# Reading a nanobody interface with glutathione peroxidase

We begin with a nanobody that rests its CDR1 and CDR3 loops against a target sequence from Afipia glutathione peroxidase. Every structure and ranking here comes from prediction rather than measurement.

The target: MSDELPDRLSVDPNSPFYDEKVLSRDIGIRFKGVEKTNIEEYCVSEGWVRMAVGSAKDRHGNPVTMKFSGTVEPYFKS

The starting nanobody: QLQLVESGGGLVQPGGSLRLSCEASGFGAFVRYRGWYRQAPGKQRELVAFIDDDGSTNYADSVKGRFTISRDNAKNTVYLQMNSLRPEDTAIYYCAKALTPEAIRDPGRGIYWGKGTPVTVSS

The two are predicted to dock like this:
């Protein structure tokens, strides 16, 4: 159907930006020109990613994350 | 498309060893948790082991000390080294990718499965 990546995408099923079909695709993200992994959320128009920081976990076992500002380039891998 | 391809299953004698491999067909920026589940005939699929993005590992009590999960990020591959195999380890072993810890504990949304590789431990 669509080969367009959304402006914003989150792995959190409770987020309005969760999209299981898109997340099942093989997606790469370059942040400030560098390929990144461990991304939990991105927004292209606002220019940020949310990434896990270190090995810290919250009380529910989820990674502690932070937002980092910069140019975001999501793409479908071929 | 992202695919999970398991290999390394087979027939082995009790006390033997097998090494399972799970190769993803691509690199995803959202790859957080990878693991192994197994399903014996007539039983529910159960978690065996998982490894998170920081390298932390977790094991079912029934396999602790015998199985080791590891990964090779350059090859986008996760391994399960199974030692001291017992007949009760007989099952189809499934590789899984999970986006959150909740998806590991309560599989439903945010978890993706391989096709499975059979392991038989003959008595």
């Amino acid at each position: 159907m669509s080969d367009e990546l959304p402006d914003r995408l989150s792995v959190d099923p409770n987020s309005p930006f969760y999209d299981e079909k898109v997340l099942s695709r093989d997606i790469g993200i370059r942040f400030k020109g560098v390929e990144k992994t461990n991304i939990e959320e991105y927004c292209v128009s606002e220019g940020w990613v949310r990434m896990a920081v270190g090995s810290a976990k919250d009380r529910h076992g989820n990674p502690v994350t932070m937002k980092f500002s910069g140019t975001v380039e999501p793409y479908f891998k071929s | 498309q992202l695919q999970l391809v398991e290999s390394g299953g087979g027939l082995v004698q009790p006390g033997g060893s097998l090494r399972l491999s799970c190769e993803a067909s691509g690199f995803g920026a959202f790859v957080r948790y990878r693991g192994w589940y197994r399903q014996a005939p007539g039983k529910q699929r159960e978690l065996v082991a998982f490894i998170d993005d920081d390298g932390s590992t977790n094991y079912a009590d029934s396999v602790k000390g015998r199985f080791t999960i590891s990964r090779d990020n350059a090859k986008n591959t996760v391994y399960l080294q199974m030692n001291s195999l017992r007949p009760e380890d007989t099952a189809i072993y499934y590789c899984a990718k999970a986006l959150t810890p909740e998806a590991i504990r309560d599989p439903g949304r945010g978890i993706y499965w391989g096709k499975g590789t059979p392991v038989t431990v003959s008595s």

Numbering runs sequentially along each chain, not by an antibody scheme. Look first at CDR1. Its A29 makes backbone hydrogen bonds with target I27, N38 and I39, while its F30 settles into a hydrophobic patch formed by target L9, V11, L23, I27, I29, I39 and Y42. Nearby, binder R32 and D52 form salt bridges with target E40 and K57, respectively. CDR3 extends the footprint to target P13, E20, S24 and N62.

We compare each variant with the working design, meaning the best one so far.

## 1. Position 111

We change I to A at position 111, in CDR3, and the variant ranks worse. The isoleucine has no consistent contact with the target, yet with alanine the model cannot place the nanobody reliably. Perhaps isoleucine supports the loop; the contacts alone don't tell us.

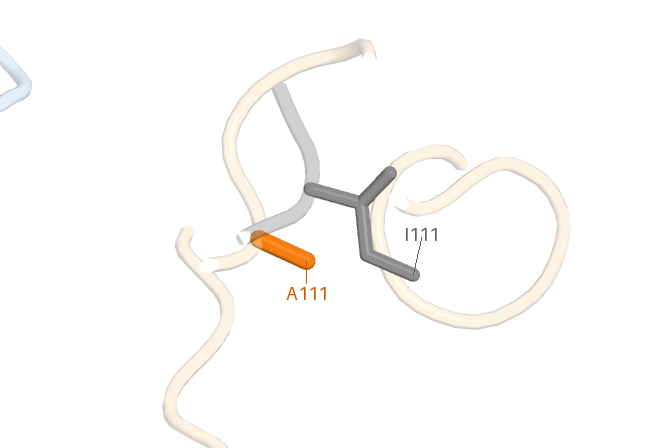
I to A at position 111, with the old side chain gray and the new one orange; target residues, blue in close-ups, are too distant to appear here. The close-ups each come from a single predicted structure, whose polar contacts are dashed; some don't hold up in repeat predictions, and the text doesn't count them.

## 2. Position 102

Changing E to P at position 102, in CDR3, weakens the modelled interaction. The glutamate hydrogen-bonds to target N62, whereas the proline variant has no dependable placement. Proline cannot make that side-chain bond and restricts the backbone, and either could matter.

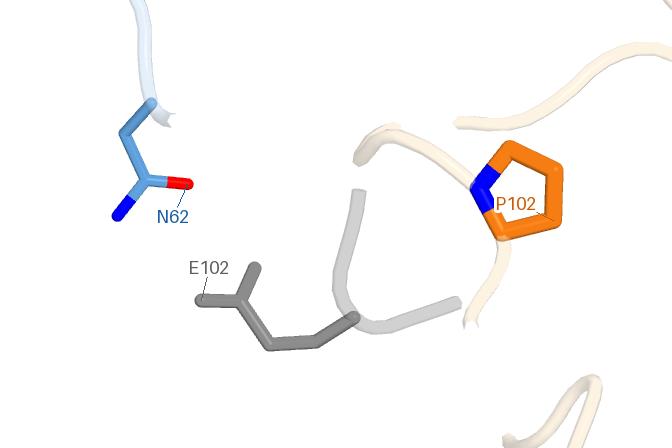
E to P at position 102 beside target N62, with the variant laid onto the earlier design's pose.

## 3. Position 109

R to W at position 109, also in CDR3, is disfavored by the calculation. Arginine lies against target P13 and hydrogen-bonds to its backbone. With tryptophan the docking becomes uncertain, suggesting that a rigid ring is a poor substitute for a flexible, charged chain here.

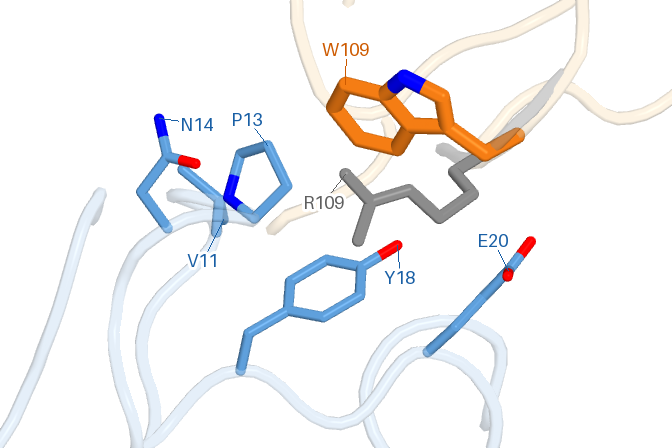
R to W at position 109, near target P13, Y18 and E20.

## 4. Position 27

In CDR1 we change F to W at position 27, and the variant ranks far better. Phenylalanine's backbone hydrogen-bonds to target K77, while tryptophan merely grazes target D26. Elsewhere, binder F30 gains contact with target E40. Binder R32 loses its salt bridge to that glutamate and now lies against target P63, near the like-charged K57.

These contacts don't readily explain so large a gain, though the bigger ring may help position the loop. We carry W27 forward in the working design.

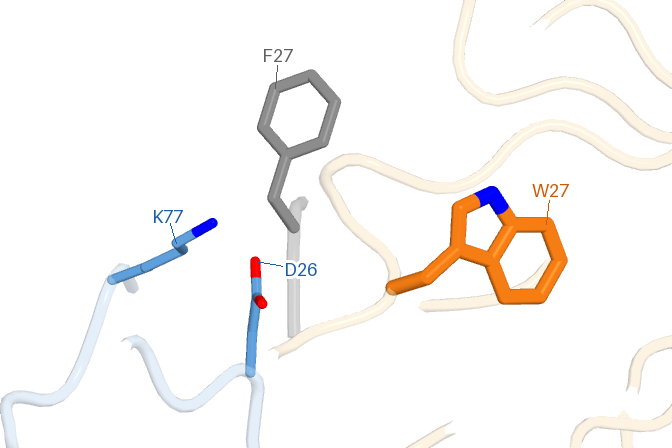
F to W at position 27, with target D26 and K77.

## 5. Positions 28, 103 and 108

Now we combine G to T at position 28, A to L at position 103 and G to V at position 108. By the model, this variant is far less likely to bind, and its placement is unreliable.

Beforehand, binder G28 hydrogen-bonds through its backbone to target D26. In CDR3, A103 has no regular partner and G108 only brushes target E20. Replacing glycines with branched residues may strain the loops, but we cannot single out one change.

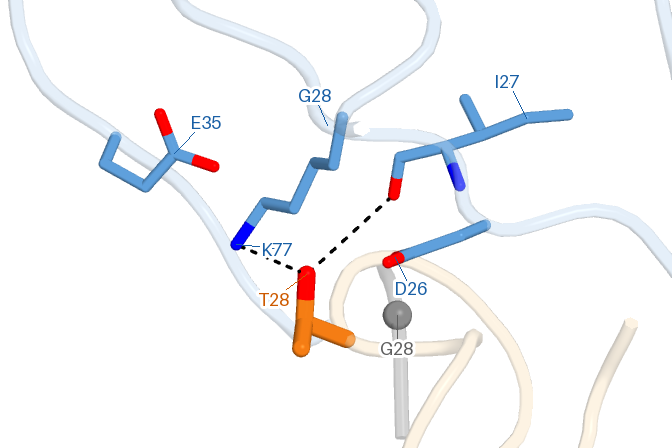
G to T at position 28, near target D26, I27 and K77.

## 6. Position 112

With Y to W at position 112, in CDR3, the modelled interaction gets stronger. Both rings rest against target E20, L23 and S24, but tryptophan gives up tyrosine's hydrogen bond to the backbone of that glutamate. A broader aromatic face seems to be worth more than the bond on this helix. W112 joins the working design.

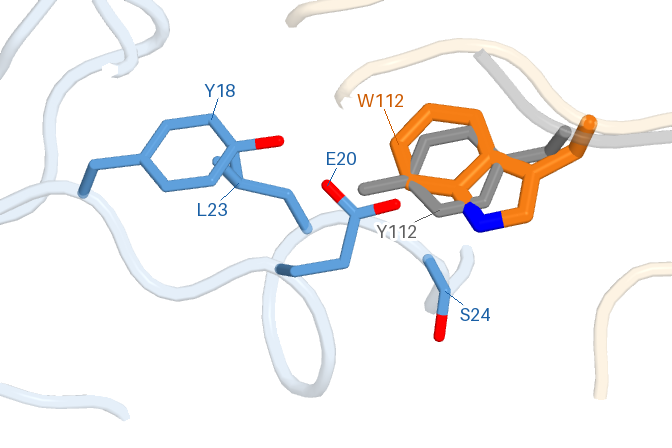
Y to W at position 112, beside target E20, L23 and S24.

## 7. Positions 26, 30 and 32

Together, G to R at position 26, F to V at position 30 and R to H at position 32 rank far worse. In the working design's CDR1, G26 skims target D26, F30 fills the hydrophobic patch, and R32 hydrogen-bonds to target N38. The variant yields no convincing complex. Valine may leave the patch underfilled, although the other changes could contribute.

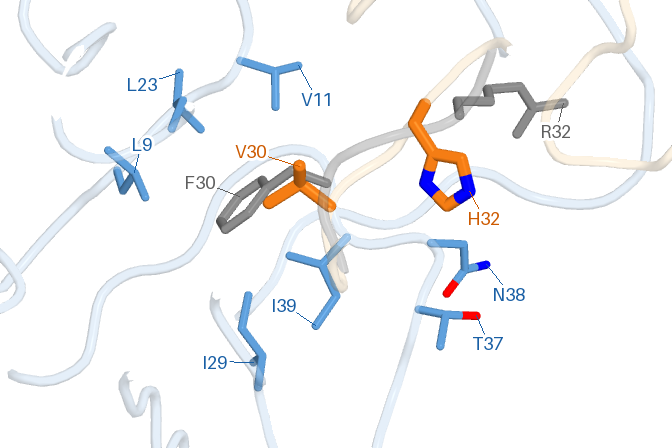
F to V at position 30 and R to H at position 32, with target residues including L9, L23, N38 and I39.

## 8. Positions 26, 29 and 109

We try G to N at position 26, A to W at position 29 and R to M at position 109. The calculation strongly disfavors the set and cannot settle on a docking.

Binder G26 is peripheral, but A29 sits closely against target G28, I29 and I39, where tryptophan may not fit. Methionine also cannot reproduce arginine's hydrogen bond to target P13. These possible costs remain entangled.

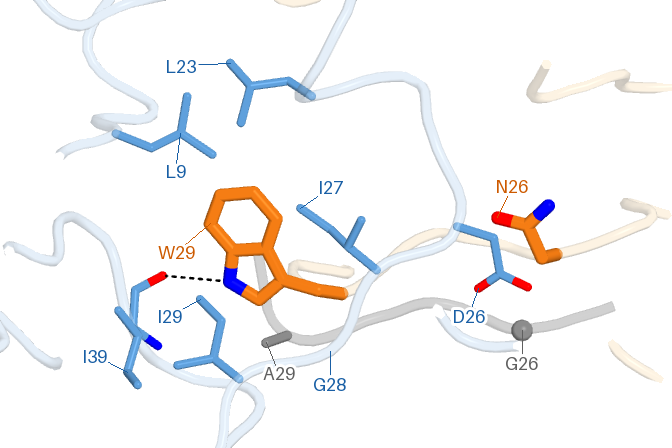
A to W at position 29 and G to N at position 26, near target D26, I27, I29 and I39.

## 9. Position 30

F to Y at position 30 makes the modelled interaction much weaker. The ring keeps the same target neighbors, and binder A29 loses its packing against target I39. Notice that we have added only a hydroxyl. Burying that polar group in a largely hydrophobic patch is probably costly, and it may nudge the adjacent residue too.

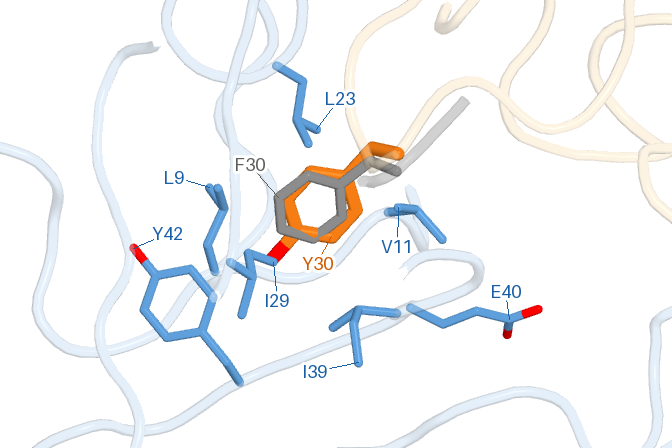
F to Y at position 30, among target L9, V11, L23, I39 and Y42.

## 10. Position 109

We return to R to W at position 109, now with binder W27 and W112 in place, and it ranks worse. Tryptophan still touches target P13, but loses the hydrogen bond to its backbone and the contact with target Y18. Binder A29 also slips off target G28. In both backgrounds, the slender, charged side chain appears the better fit.

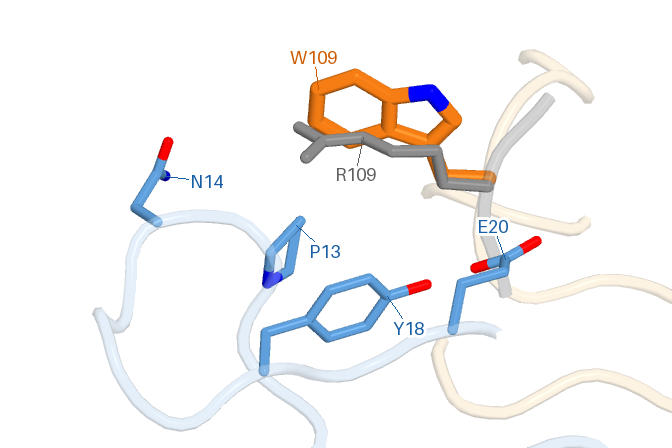
R to W at position 109, with target P13, N14, Y18 and E20.

## 11. Position 27

Changing W to F at position 27 leaves the nanobody far less likely to bind, by the model. Neither ring makes much contact, so watch the neighbors. Binder G28 trades its hydrogen bond with target D26 for one with target R25, binder A29 loses packing against target G28 and I29, and binder L2 meets target S24. This supports the idea that tryptophan acts indirectly, by seating CDR1.

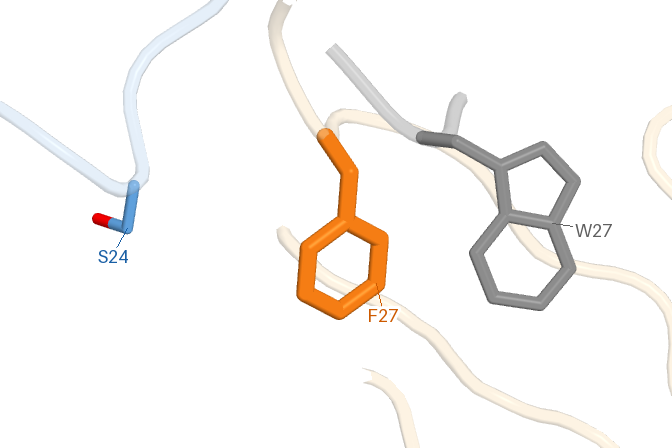
W to F at position 27 near target S24, with the old binder laid onto the new pose.

## 12. Positions 26, 33 and 110

Here we combine G to A at position 26, Y to R at position 33 and G to R at position 110. The variant ranks far worse, with no trustworthy placement.

Binder G26 and Y33 start with only glancing contacts, while G110 in CDR3 hydrogen-bonds through its backbone to target Y18 and E20. An arginine could obstruct that close approach, but this variant doesn't isolate it.

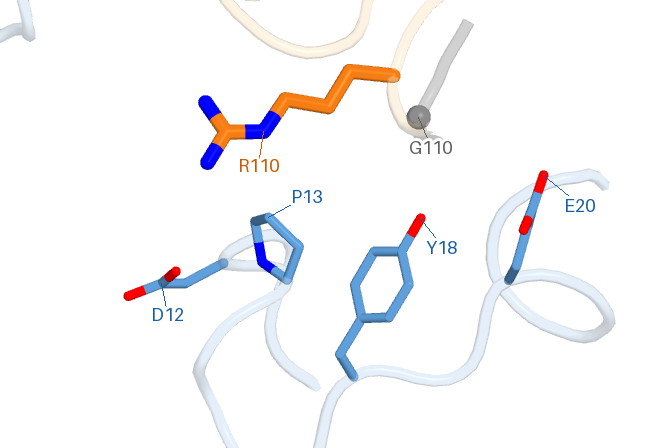
G to R at position 110, near target D12, P13, Y18 and E20.

## 13. Position 108

G to K at position 108 leaves the ranking about the same. Glycine lightly touches target E20, and lysine finds no lasting partner despite that nearby negative charge. This CDR3 position seems to have room for a long side chain without rewarding it. The working design keeps glycine.

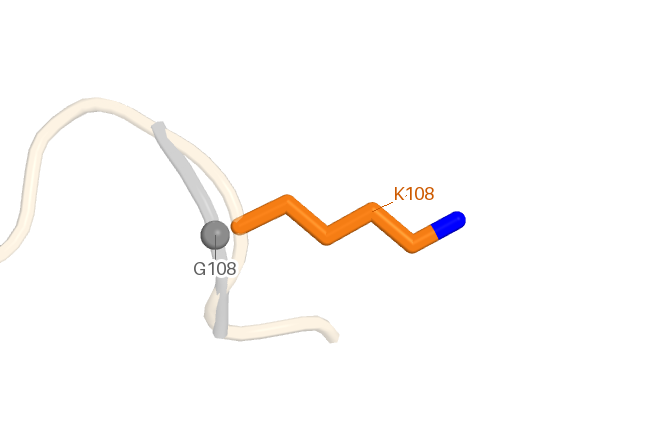
G to K at position 108, with no target residue close enough to draw.

## 14. Positions 30, 32 and 53

F to Y at position 30, R to K at position 32 and D to E at position 53 are together heavily disfavored by the calculation. In the working design, R32 and CDR2's D53 both hydrogen-bond to target N38; in the variant, the whole arrangement is uncertain. Keeping their charges while altering their reach could disturb those bonds. However, tyrosine at position 30 is very costly alone, so we learn little about the other two.

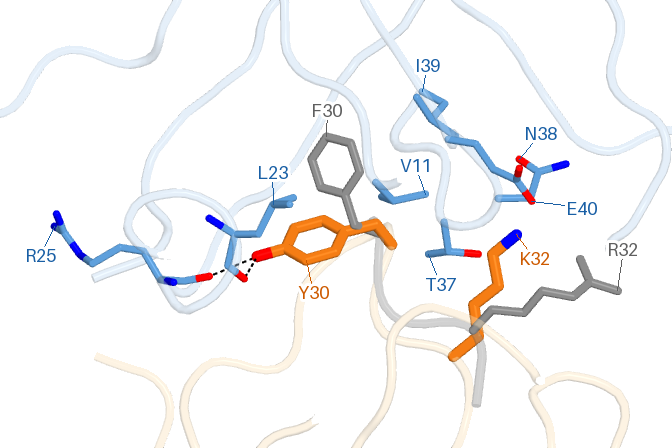
F to Y at position 30 and R to K at position 32, near target V11, L23, N38 and E40.

## 15. Position 28

When we change G to V at position 28, the modelled interaction gets far weaker. The backbone hydrogen bond to target D26 gives way to a faint contact with target I27. Binder A29 and F30 both lose packing against target I39, and binder R32 loses its bond to target N38, although binder P101 gains contact with target P63. A side chain branching so near the backbone probably distorts CDR1.

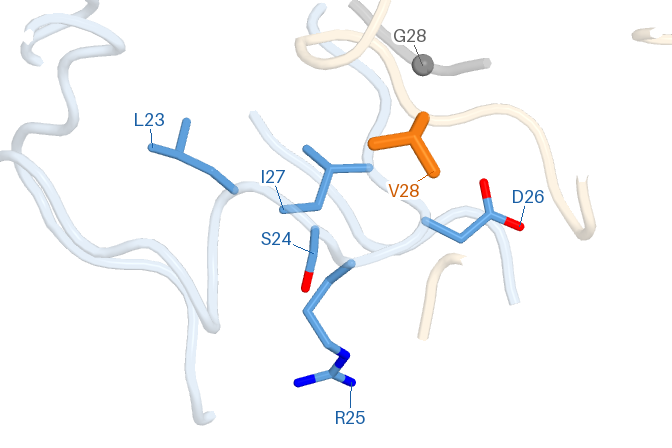
G to V at position 28, beside target R25, D26 and I27.

## 16. Position 99

L to F at position 99, in CDR3, ranks far worse. Either residue contacts target V11 and L23, but the surrounding loop suffers. Binder P101 leaves target N62, while target E20 loses both its hydrogen bond with binder G110 and its packing against binder W112. The larger ring may wedge CDR3 away from the surface.

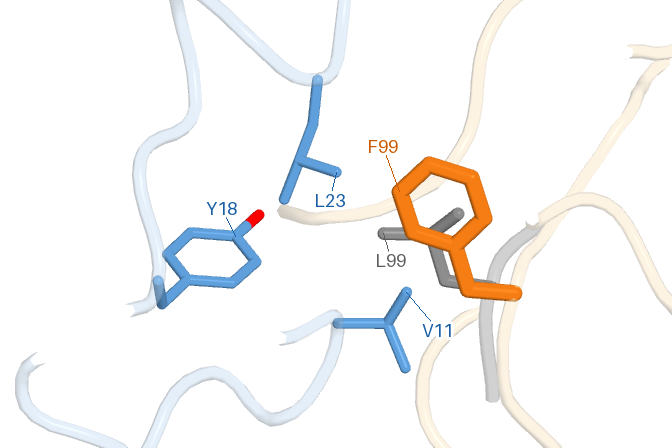
L to F at position 99, with target V11, Y18 and L23.

## 17. Positions 27, 102 and 106

We combine W to F at position 27, E to P at position 102 and D to Y at position 106. The model finds binding far less likely.

The proline gains contact with target N62, position 106 remains unengaged, and binder R32 recovers its salt bridge with target E40. But binder G28 loses its bond to target D26, and binder A29 loses packing against target G28 and I29. Those losses echo variant 11, so phenylalanine could account for much of the drop.

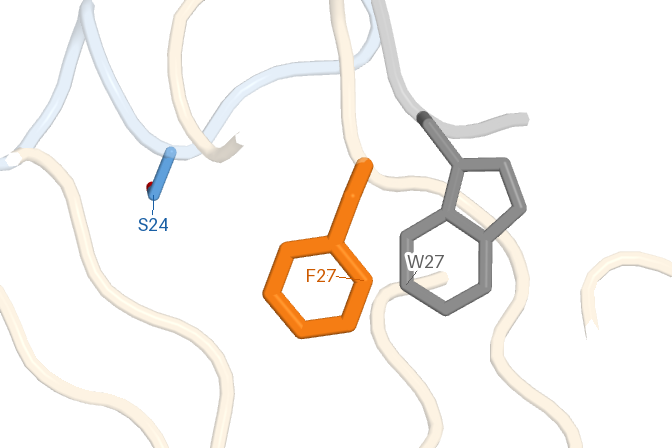
W to F at position 27, shown with target S24.

## 18. Position 29

A to Y at position 29 is disfavored by the calculation. Tyrosine reaches target K36 and T37, but alanine's backbone pairing with target I27 disappears. So do the hydrogen bonds from binder G28 to target D26 and from binder R32 to target N38. The extra reach apparently comes at the expense of the loop's close fit.

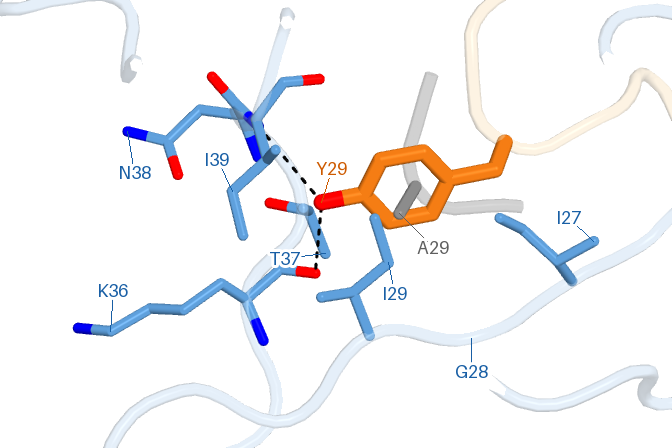
A to Y at position 29, near target I27, K36, T37, N38 and I39.

## 19. Positions 28, 101 and 109

We combine G to S at position 28, P to L at position 101 and R to K at position 109, and the variant ranks better.

Serine rests against target D26 in place of glycine's hydrogen bond. Leucine keeps contact with target N62 and adds G61. Lysine stays against target P13 and Y18, without arginine's hydrogen bond. Elsewhere, the backbone of binder W27 bonds to target K77, and binder T100 meets target V11. Unbranched serine may fit where valine does not, but the credit belongs to the set, and we keep all three changes.

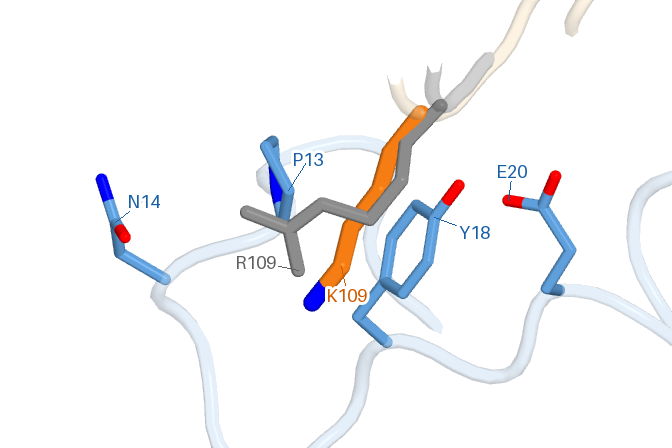
R to K at position 109, with target P13, N14, Y18 and E20.

## What this target wants

Variant 19 is the best overall, ranking far above the start with a confidently predicted interface. It differs from the start in carrying W27, S28, L101, K109 and W112.

Its sequence: QLQLVESGGGLVQPGGSLRLSCEASGWSAFVRYRGWYRQAPGKQRELVAFIDDDGSTNYADSVKGRFTISRDNAKNTVYLQMNSLRPEDTAIYYCAKALTLEAIRDPGKGIWWGKGTPVTVSS

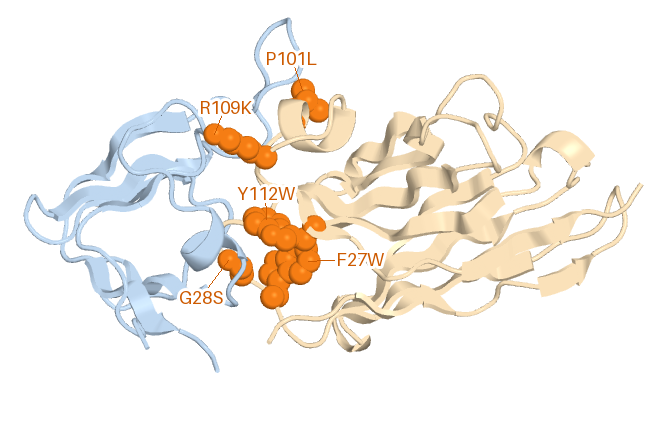
The whole final complex, with the target pale blue, the binder pale orange and the side chains that differ from the start as orange spheres.

The predictions favor a closely seated CDR1: phenylalanine at position 30 for the hydrophobic patch, a small alanine at 29 for backbone pairing, and glycine or, in the combination tested, serine at 28. They strongly prefer tryptophan to phenylalanine at 27, probably for how it sets the loop. Around this core, binder R32 and D53 hydrogen-bond to target N38, and binder D52 and D54 pair with target K57, though none is tested alone.

In CDR3, the predictions favor leucine at 99, tryptophan at 112 against the target helix, and a flexible, positive side chain at 109, beside a glycine at 110 whose backbone bonds to the target.

They steer us away from a hydroxyl on the ring at 30, branching at 28, and aromatic bulk at 29, 99 or 109. They also disfavor proline at 102 and trimming 111 to alanine. As positions 27 and 111 suggest, a residue can matter to predicted binding while hardly touching the target.